# Tuning a minibinder against a MobB domain protein

The target is a molybdopterin-guanine dinucleotide biosynthesis protein B (MobB) domain-containing protein: MLDDTLSILQVVGYQNSGKTSLIEKLCQLAVLDELKLGCFKHHGHGGKPDRLLKEKDTDRYVGAGAFAAGVEGEGEFHFSMQHITLKQLLNMCQHLPLDAILIEGYKQAPYRKIVCVKNEEELIDLSALSNIQAAIYFSQEFQLTKNYSFPVFSAFEKDAHTFCYNLLKGGGSI

The starting binder has 66 residues: MIEVYAAIGLEFKSIDEKAEFFLQLFKKAFKGDDVTVTRKGNDIIIDYPDGKTDIIRVVSKDDLNN

The binder's first strand lies between two target strands, making backbone hydrogen bonds to Cys39 and Lys41 on one side and Phe77, Phe79 and Met81 on the other. Its first helix rests against target Met92, His95 and Leu96, and its fourth strand pairs with target Phe67 and Ala69. All structures and binding outcomes here are computational estimates, and none has been measured. Mutations always refer to the binder.

## Variant 1

Swap in Ala6→Ile + Phe12→Tyr + Phe26→Val + Arg57→Lys and the binder is predicted to end up far weaker than the starting design. No reliable complex emerges, so the new contacts are unknown. One suspect is position 26, where valine is probably too short to replace a helix phenylalanine covering target Phe79, Met81 and Met92. The start remains the running best.

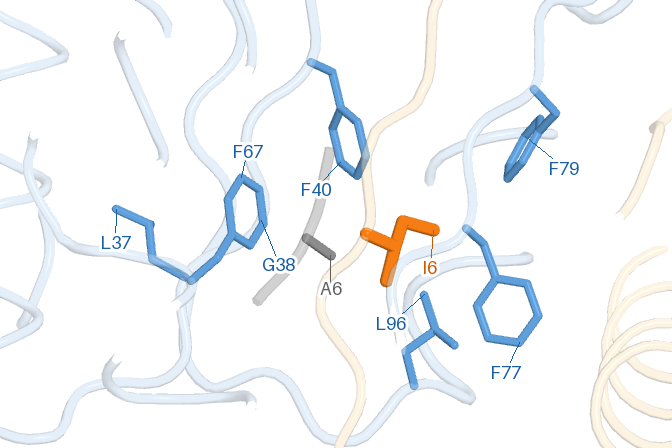
Ala6→Ile near target Phe77, Phe79 and Leu96, with the old side chain gray, the new one orange and target residues blue. These views use one predicted model apiece and draw its polar contacts as dashes; the text goes by what most predictions agree on, which may be fewer bonds.

## Variant 2

Next is Tyr5→Phe + Ala6→Leu + Ala7→Arg, and predicted affinity improves. All three sit on the first strand. Phe5 gives up the hydrogen bond to target Glu76 but keeps its ring against His78. Leu6 reaches beyond target Phe77 to Leu96. Where Ala7 made little contact, Arg7 forms salt bridges with target Glu74 and Glu76 and a backbone hydrogen bond to Leu37.

Better hydrophobic filling and charge pairing could both contribute. This becomes the running best.

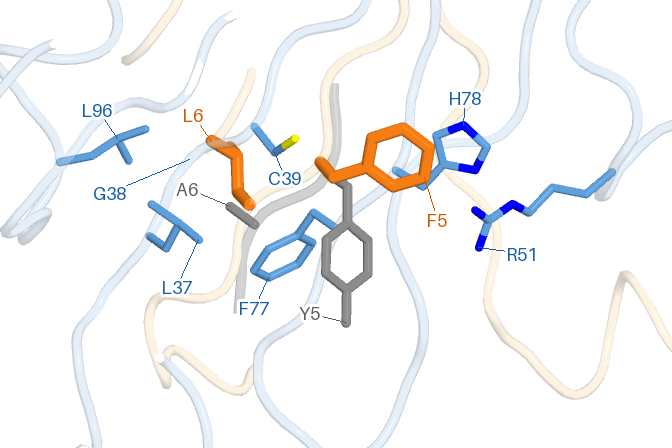
Tyr5→Phe + Ala6→Leu with target Cys39, Phe77, His78 and Leu96.

## Variant 3

The binder is changed by Arg7→Leu + Ile8→Asp + Phe26→Val + Leu64→Trp, and the model predicts severely impaired binding. It finds no convincing placement. Leucine cannot keep Arg7's salt bridges, aspartate brings charge to a loop position facing nonpolar target Phe77, Pro97 and Leu98, and the Phe26 ring is gone again. Any of these could be costly, and variant 2 stays.

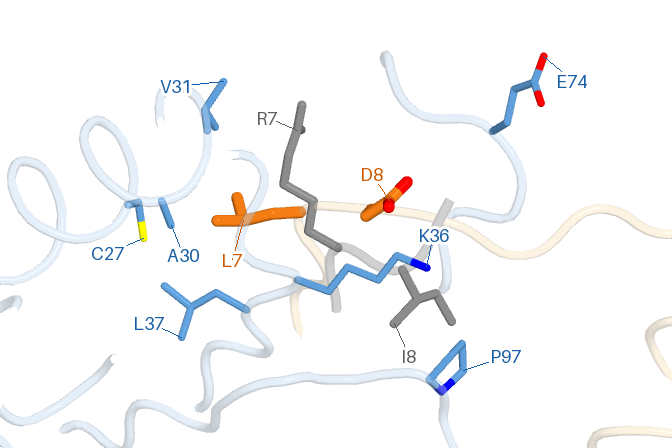
Arg7→Leu + Ile8→Asp near target Val31, Leu37, Glu74 and Pro97.

## Variant 4

The Ile2→Val + Ile8→Thr mutant should bind more avidly than the running best, according to the model. On the first strand, Val2 trades packing against target Ile84 for Phe40 and Met81, while keeping Leu89 and Tyr106. Thr8 preserves the loop's nonpolar contacts, adds target Leu96 and makes an extra hydrogen bond to the Gly75 backbone.

Threonine offers both a methyl and a hydroxyl, which plausibly suits this boundary. Both mutations carry forward, with their separate effects unresolved.

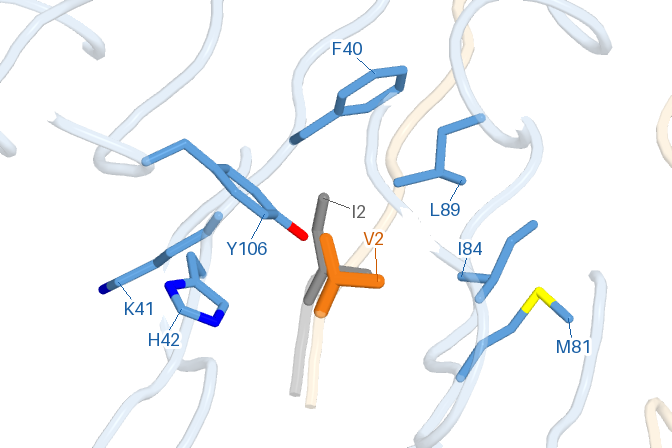
Ile2→Val among target Phe40, Met81, Ile84, Leu89 and Tyr106.

## Variant 5

Here is the call for Leu6→Ala + Lys18→Asp + Phe26→Met + Ala29→Ile: predicted binding is sharply down. Ala6 keeps its backbone bond but loses packing against target Phe77, Phe79, Met92 and Leu96. In the helix, Met26 retains only target Met81, Asp18 leaves Phe77, and Ile29 meets Met92 just as alanine did. Thinner coverage of the hydrophobic patch is the likely cause. Variant 4 stays.

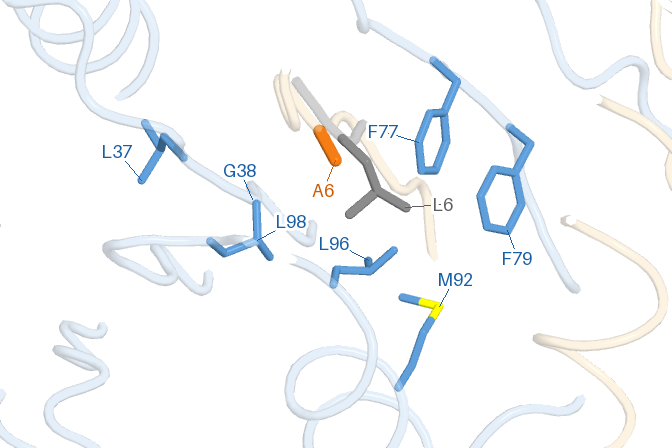
Leu6→Ala facing target Phe77, Phe79, Met92 and Leu96.

## Variant 6

With Thr36→Val + Ile46→Leu in place, modelled binding is weaker than for the running best. Position 36, on the second strand, stays clear of the target. Leu46, on the third, now packs against target Met81, which isoleucine only grazed. The contacts don't explain the decline, and neither mutation is kept.

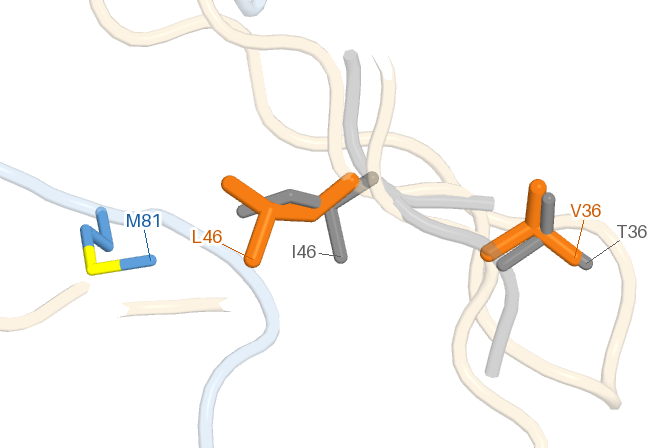
Ile46→Leu + Thr36→Val, with target Met81.

## Variant 7

Swap in Lys40→Glu + Ile46→Leu + Lys52→Ala and expect a weaker binder. Position 40 is off the interface, and Ala52 still touches target His83. Leu46 again reaches target Met81, while binder Tyr48 loses its packing on target Ile84.

Leu46 is common to both of these declines. Perhaps the binder's sheet prefers β-branched isoleucine, but the mutation is never tested alone. The running best is unchanged.

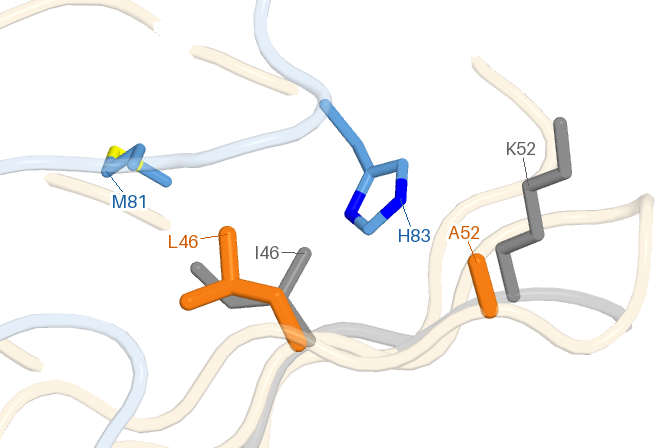
Lys52→Ala + Ile46→Leu beside target Met81 and His83.

## Variant 8

For Glu3→Trp + Val4→Glu + Lys18→Asn + Arg57→Met, computed affinity worsens. The first strand slips by one residue. Trp3 enters the pocket Val2 occupied, among target Phe40, Leu89 and Tyr106. Glu4 takes over Glu3's backbone bond to target Lys41 and lands near the like-charged Asp50.

Asn18 still touches target Phe77, but Met57 loses the backbone pairing with Phe67 and Ala69. Reversing the polar and nonpolar pattern at positions 3 and 4 probably drives the slip. Variant 4 stays.

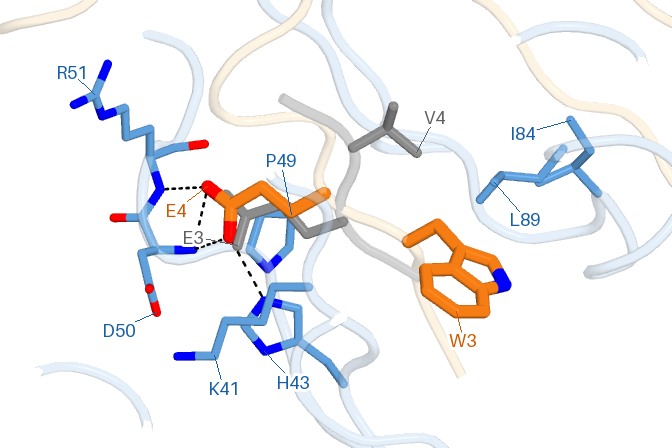
Glu3→Trp + Val4→Glu with target Lys41, His43, Asp50, Ile84 and Leu89.

## Variant 9

The binder is changed by Phe5→Met + Ala29→Arg + Asp33→Glu, and a major impairment of binding is predicted. The complex is too uncertain to read. The mutations remove the ring against target His78, put a long charged side chain where alanine met Met92, and lengthen the loop residue that hydrogen-bonded to Gln88. The culprit is unclear, and all are dropped.

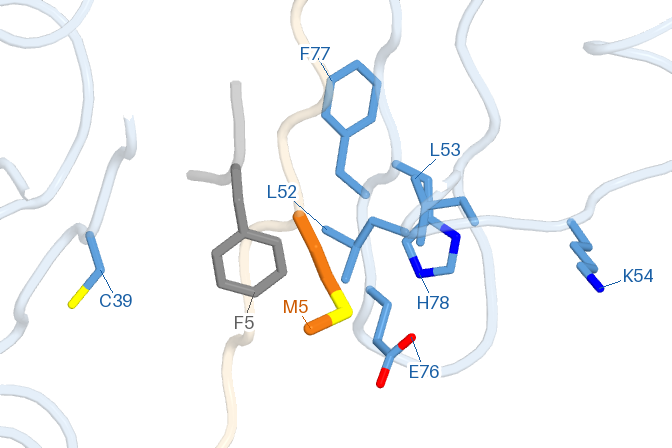
Phe5→Met near target Cys39, Leu52 and His78.

## Variant 10

The Val4→Leu + Phe5→Ile + Lys52→Glu + Arg57→Asp mutant is expected to bind far less avidly than the running best. Leu4 keeps valine's partners, and Ile5 and Glu52 still touch target His78 and His83, respectively. The clearest loss is at Asp57, which no longer pairs with target Phe67 and Ala69. Aspartate is a poor strand former and may loosen that edge, though losing the Phe5 ring could also matter. Variant 4 stays.

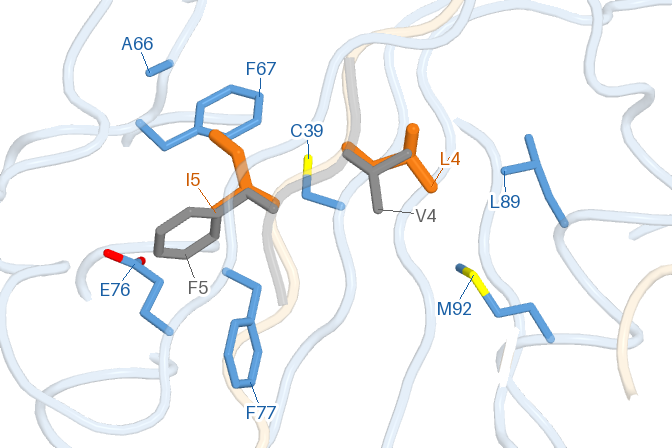
Val4→Leu + Phe5→Ile with target Cys39, Glu76, Phe77 and Leu89.

## Variant 11

Here is the call for Ile15→Leu + Phe30→Val + Val59→Ile + Asp62→Glu: computed binding is up. Helix positions 15 and 62 make no lasting target contact. Val30 keeps target Gln88 but releases Ile84, and loop residue 59 goes from packing on target Ala68 to brushing Ala69 and Gly70.

Meanwhile, binder Phe26 gains packing on target Ile84, and binder Asp54 hydrogen-bonds to that residue's backbone. A smaller residue 30 may let them settle closer, although no variant isolates it. This is the new running best.

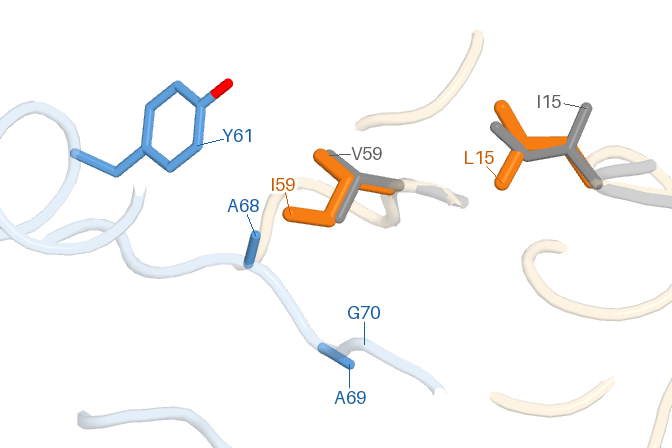
Val59→Ile + Ile15→Leu, with target Tyr61, Ala68, Ala69 and Gly70.

## Variant 12

With Glu3→Ala + Phe5→Ser + Ile46→Tyr + Ile55→Met in place, predicted binding is much weaker than for the running best. Ala3 loses the side-chain hydrogen bonds to target His43 and His78, and Ser5 replaces ring packing on His78 with a hydrogen bond.

Tyr46 reaches target Met81 and Ile84, but binder Phe26 loses both, suggesting crowding. Met55 adds a backbone bond to target Ala69, without rescuing the set. Variant 11 stays.

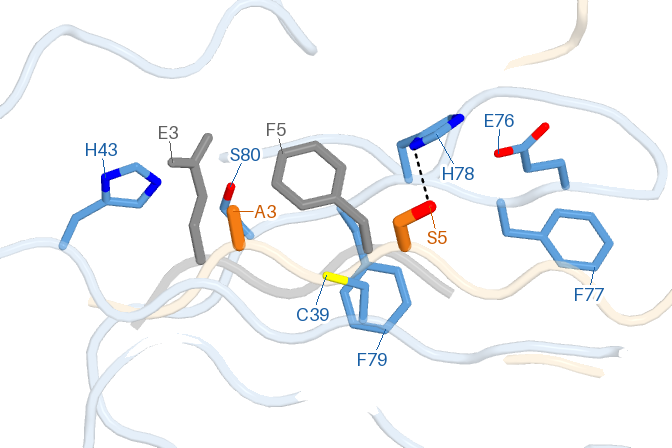
Glu3→Ala + Phe5→Ser near target Cys39, His43 and His78.

## Variant 13

Swap in Met1→Ser + Phe26→Met + Asp54→Ile + Asp63→Tyr and the modelled binder ends up far weaker. Ser1 keeps only its backbone bond to target His43, and Met26 packs only on target Met92. On the fourth strand, Ile54 cannot reproduce aspartate's hydrogen bonds to the backbone of target Gln82, His83 and Ile84. These losses apparently outweigh Tyr63's new contacts with target Lys54 and Asp57. Nothing carries forward.

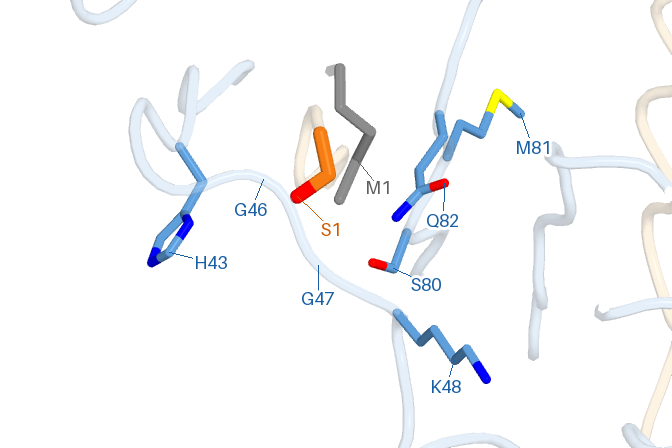
Met1→Ser beside target His43, Lys48 and Gln82.

## Variant 14

For Glu3→Gln + Phe5→Met + Arg7→Met + Ile56→Tyr, predicted affinity worsens greatly. The binder shifts, and none of the four positions holds onto the target. Gone are the first strand's bonds to target Leu37, Cys39 and Lys41, the salt bridge to Glu76, and Ile56's packing on Phe79 and Met81. Changing three neighbors on one strand face may be too disruptive, or tyrosine may not fit at 56. Variant 11 stays.

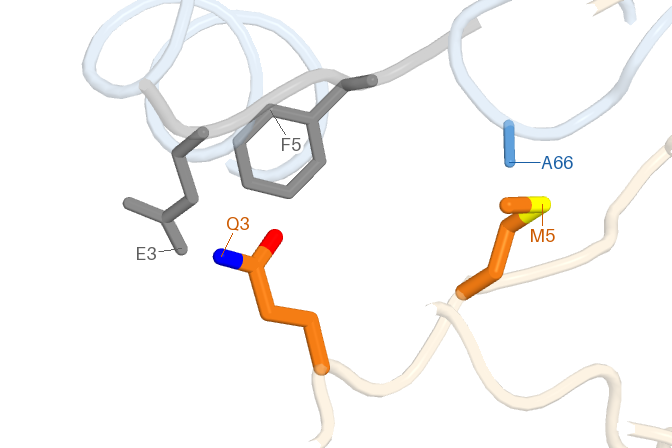
Glu3→Gln + Phe5→Met with target Ala66, the old binder overlaid on the new pose.

## Variant 15

The binder is changed by Arg7→Ser + Ala29→Tyr + Thr53→Tyr + Asp63→Gln, and binding is predicted to suffer badly. Ser7 keeps its backbone bond but loses target Val31 and the Glu76 salt bridge. Tyr29 adds target Asn91 and His95, Tyr53 reaches Arg60 and Tyr61, and Gln63 stays out of contact.

The binder also shifts, separating its Leu6 from target Phe79, so the new rings may gain contacts at the expense of overall fit. The set is dropped.

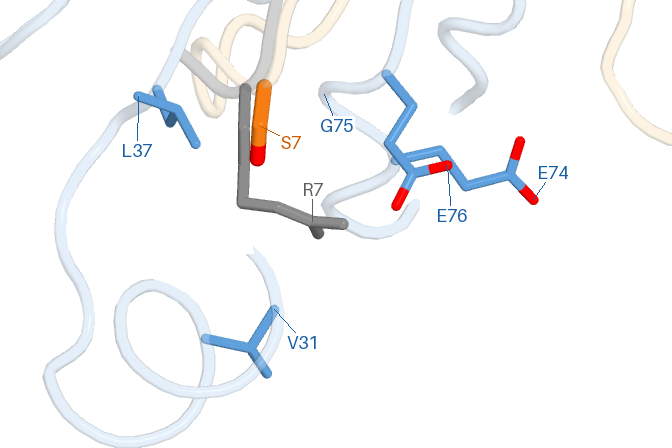
Arg7→Ser near target Val31, Leu37, Glu74 and Glu76.

## Variant 16

The Met1→Arg + Tyr48→Phe + Asn66→Arg mutant should, by prediction, bind about as well as the running best. Arg1 keeps target His43 and Gln82, exchanging Lys48 and Pro49 for Phe67. Phe48 loses a hydrogen bond but still packs on target His83 and Ile84, and Arg66 makes no lasting contact. The Tyr48 hydroxyl looks dispensable in this combination. Variant 11 stays.

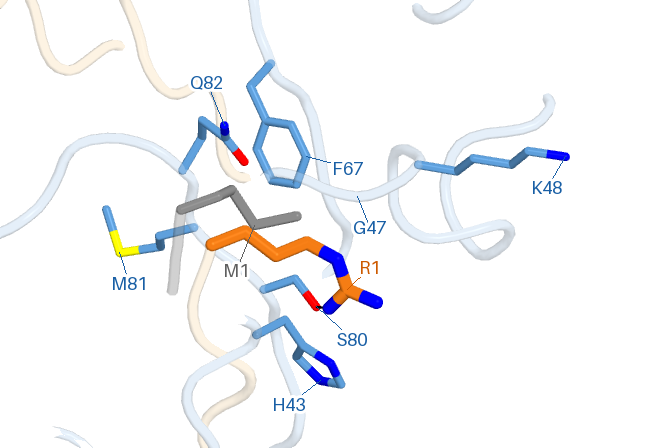
Met1→Arg with target His43, Lys48, Phe67 and Gln82.

## Variant 17

Here is the call for Phe5→Met + Leu6→Asn + Phe12→Met + Ala29→Met: expected binding is far down. No trustworthy complex is found. Polar asparagine is probably a poor replacement for leucine against target Phe77, Phe79 and Met92. The rings touching target His78 and Phe77 also go, and position 29 grows, so the blame cannot be assigned. None is kept.

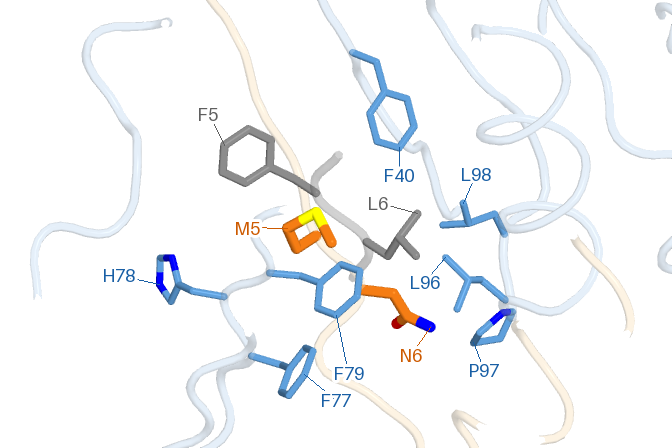
Leu6→Asn + Phe5→Met near target Phe77, His78, Phe79 and Leu96.

## What this target wants

The overall best is variant 11, which includes the mutations from variants 2 and 4: MVEVFLRTGLEFKSLDEKAEFFLQLFKKAVKGDDVTVTRKGNDIIIDYPDGKTDIIRVISKEDLNN

Its modelled interface is confident, and it is predicted to bind far better than the start.

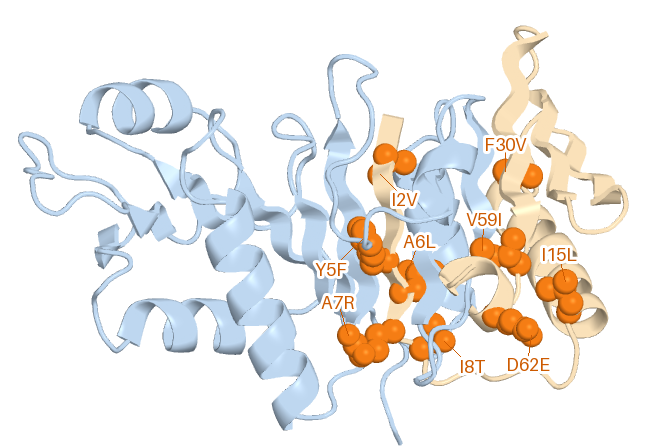
The final complex, with the target pale blue, the binder pale orange and side chains that differ from the start as orange spheres.

The predictions favor a first strand paired to the target on both edges. One face carries binder Val2, Val4 and Leu6, aliphatic side chains for the patch around target Phe40, Phe77, Phe79 and Leu89. The other carries binder Glu3 for target His43 and His78, Phe5 for His78, and Arg7 for Glu76. Binder Thr8 then combines packing with a hydrogen bond to target Gly75.

Elsewhere on the binder, they favor aromatic Phe26 over the hydrophobic patch, modest side chains at 29 and 30, and isoleucine at 46. The fourth strand does best with Asp54 bonding to the target's Gln82–Ile84 backbone and Arg57 maintaining strand pairing.

Because mutations come in groups, these preferences are inferences. The predictions argue against replacing binder Phe5, Arg7 or Phe26, enlarging Ala29, putting charge at 4 or 8, or making position 6 small or polar.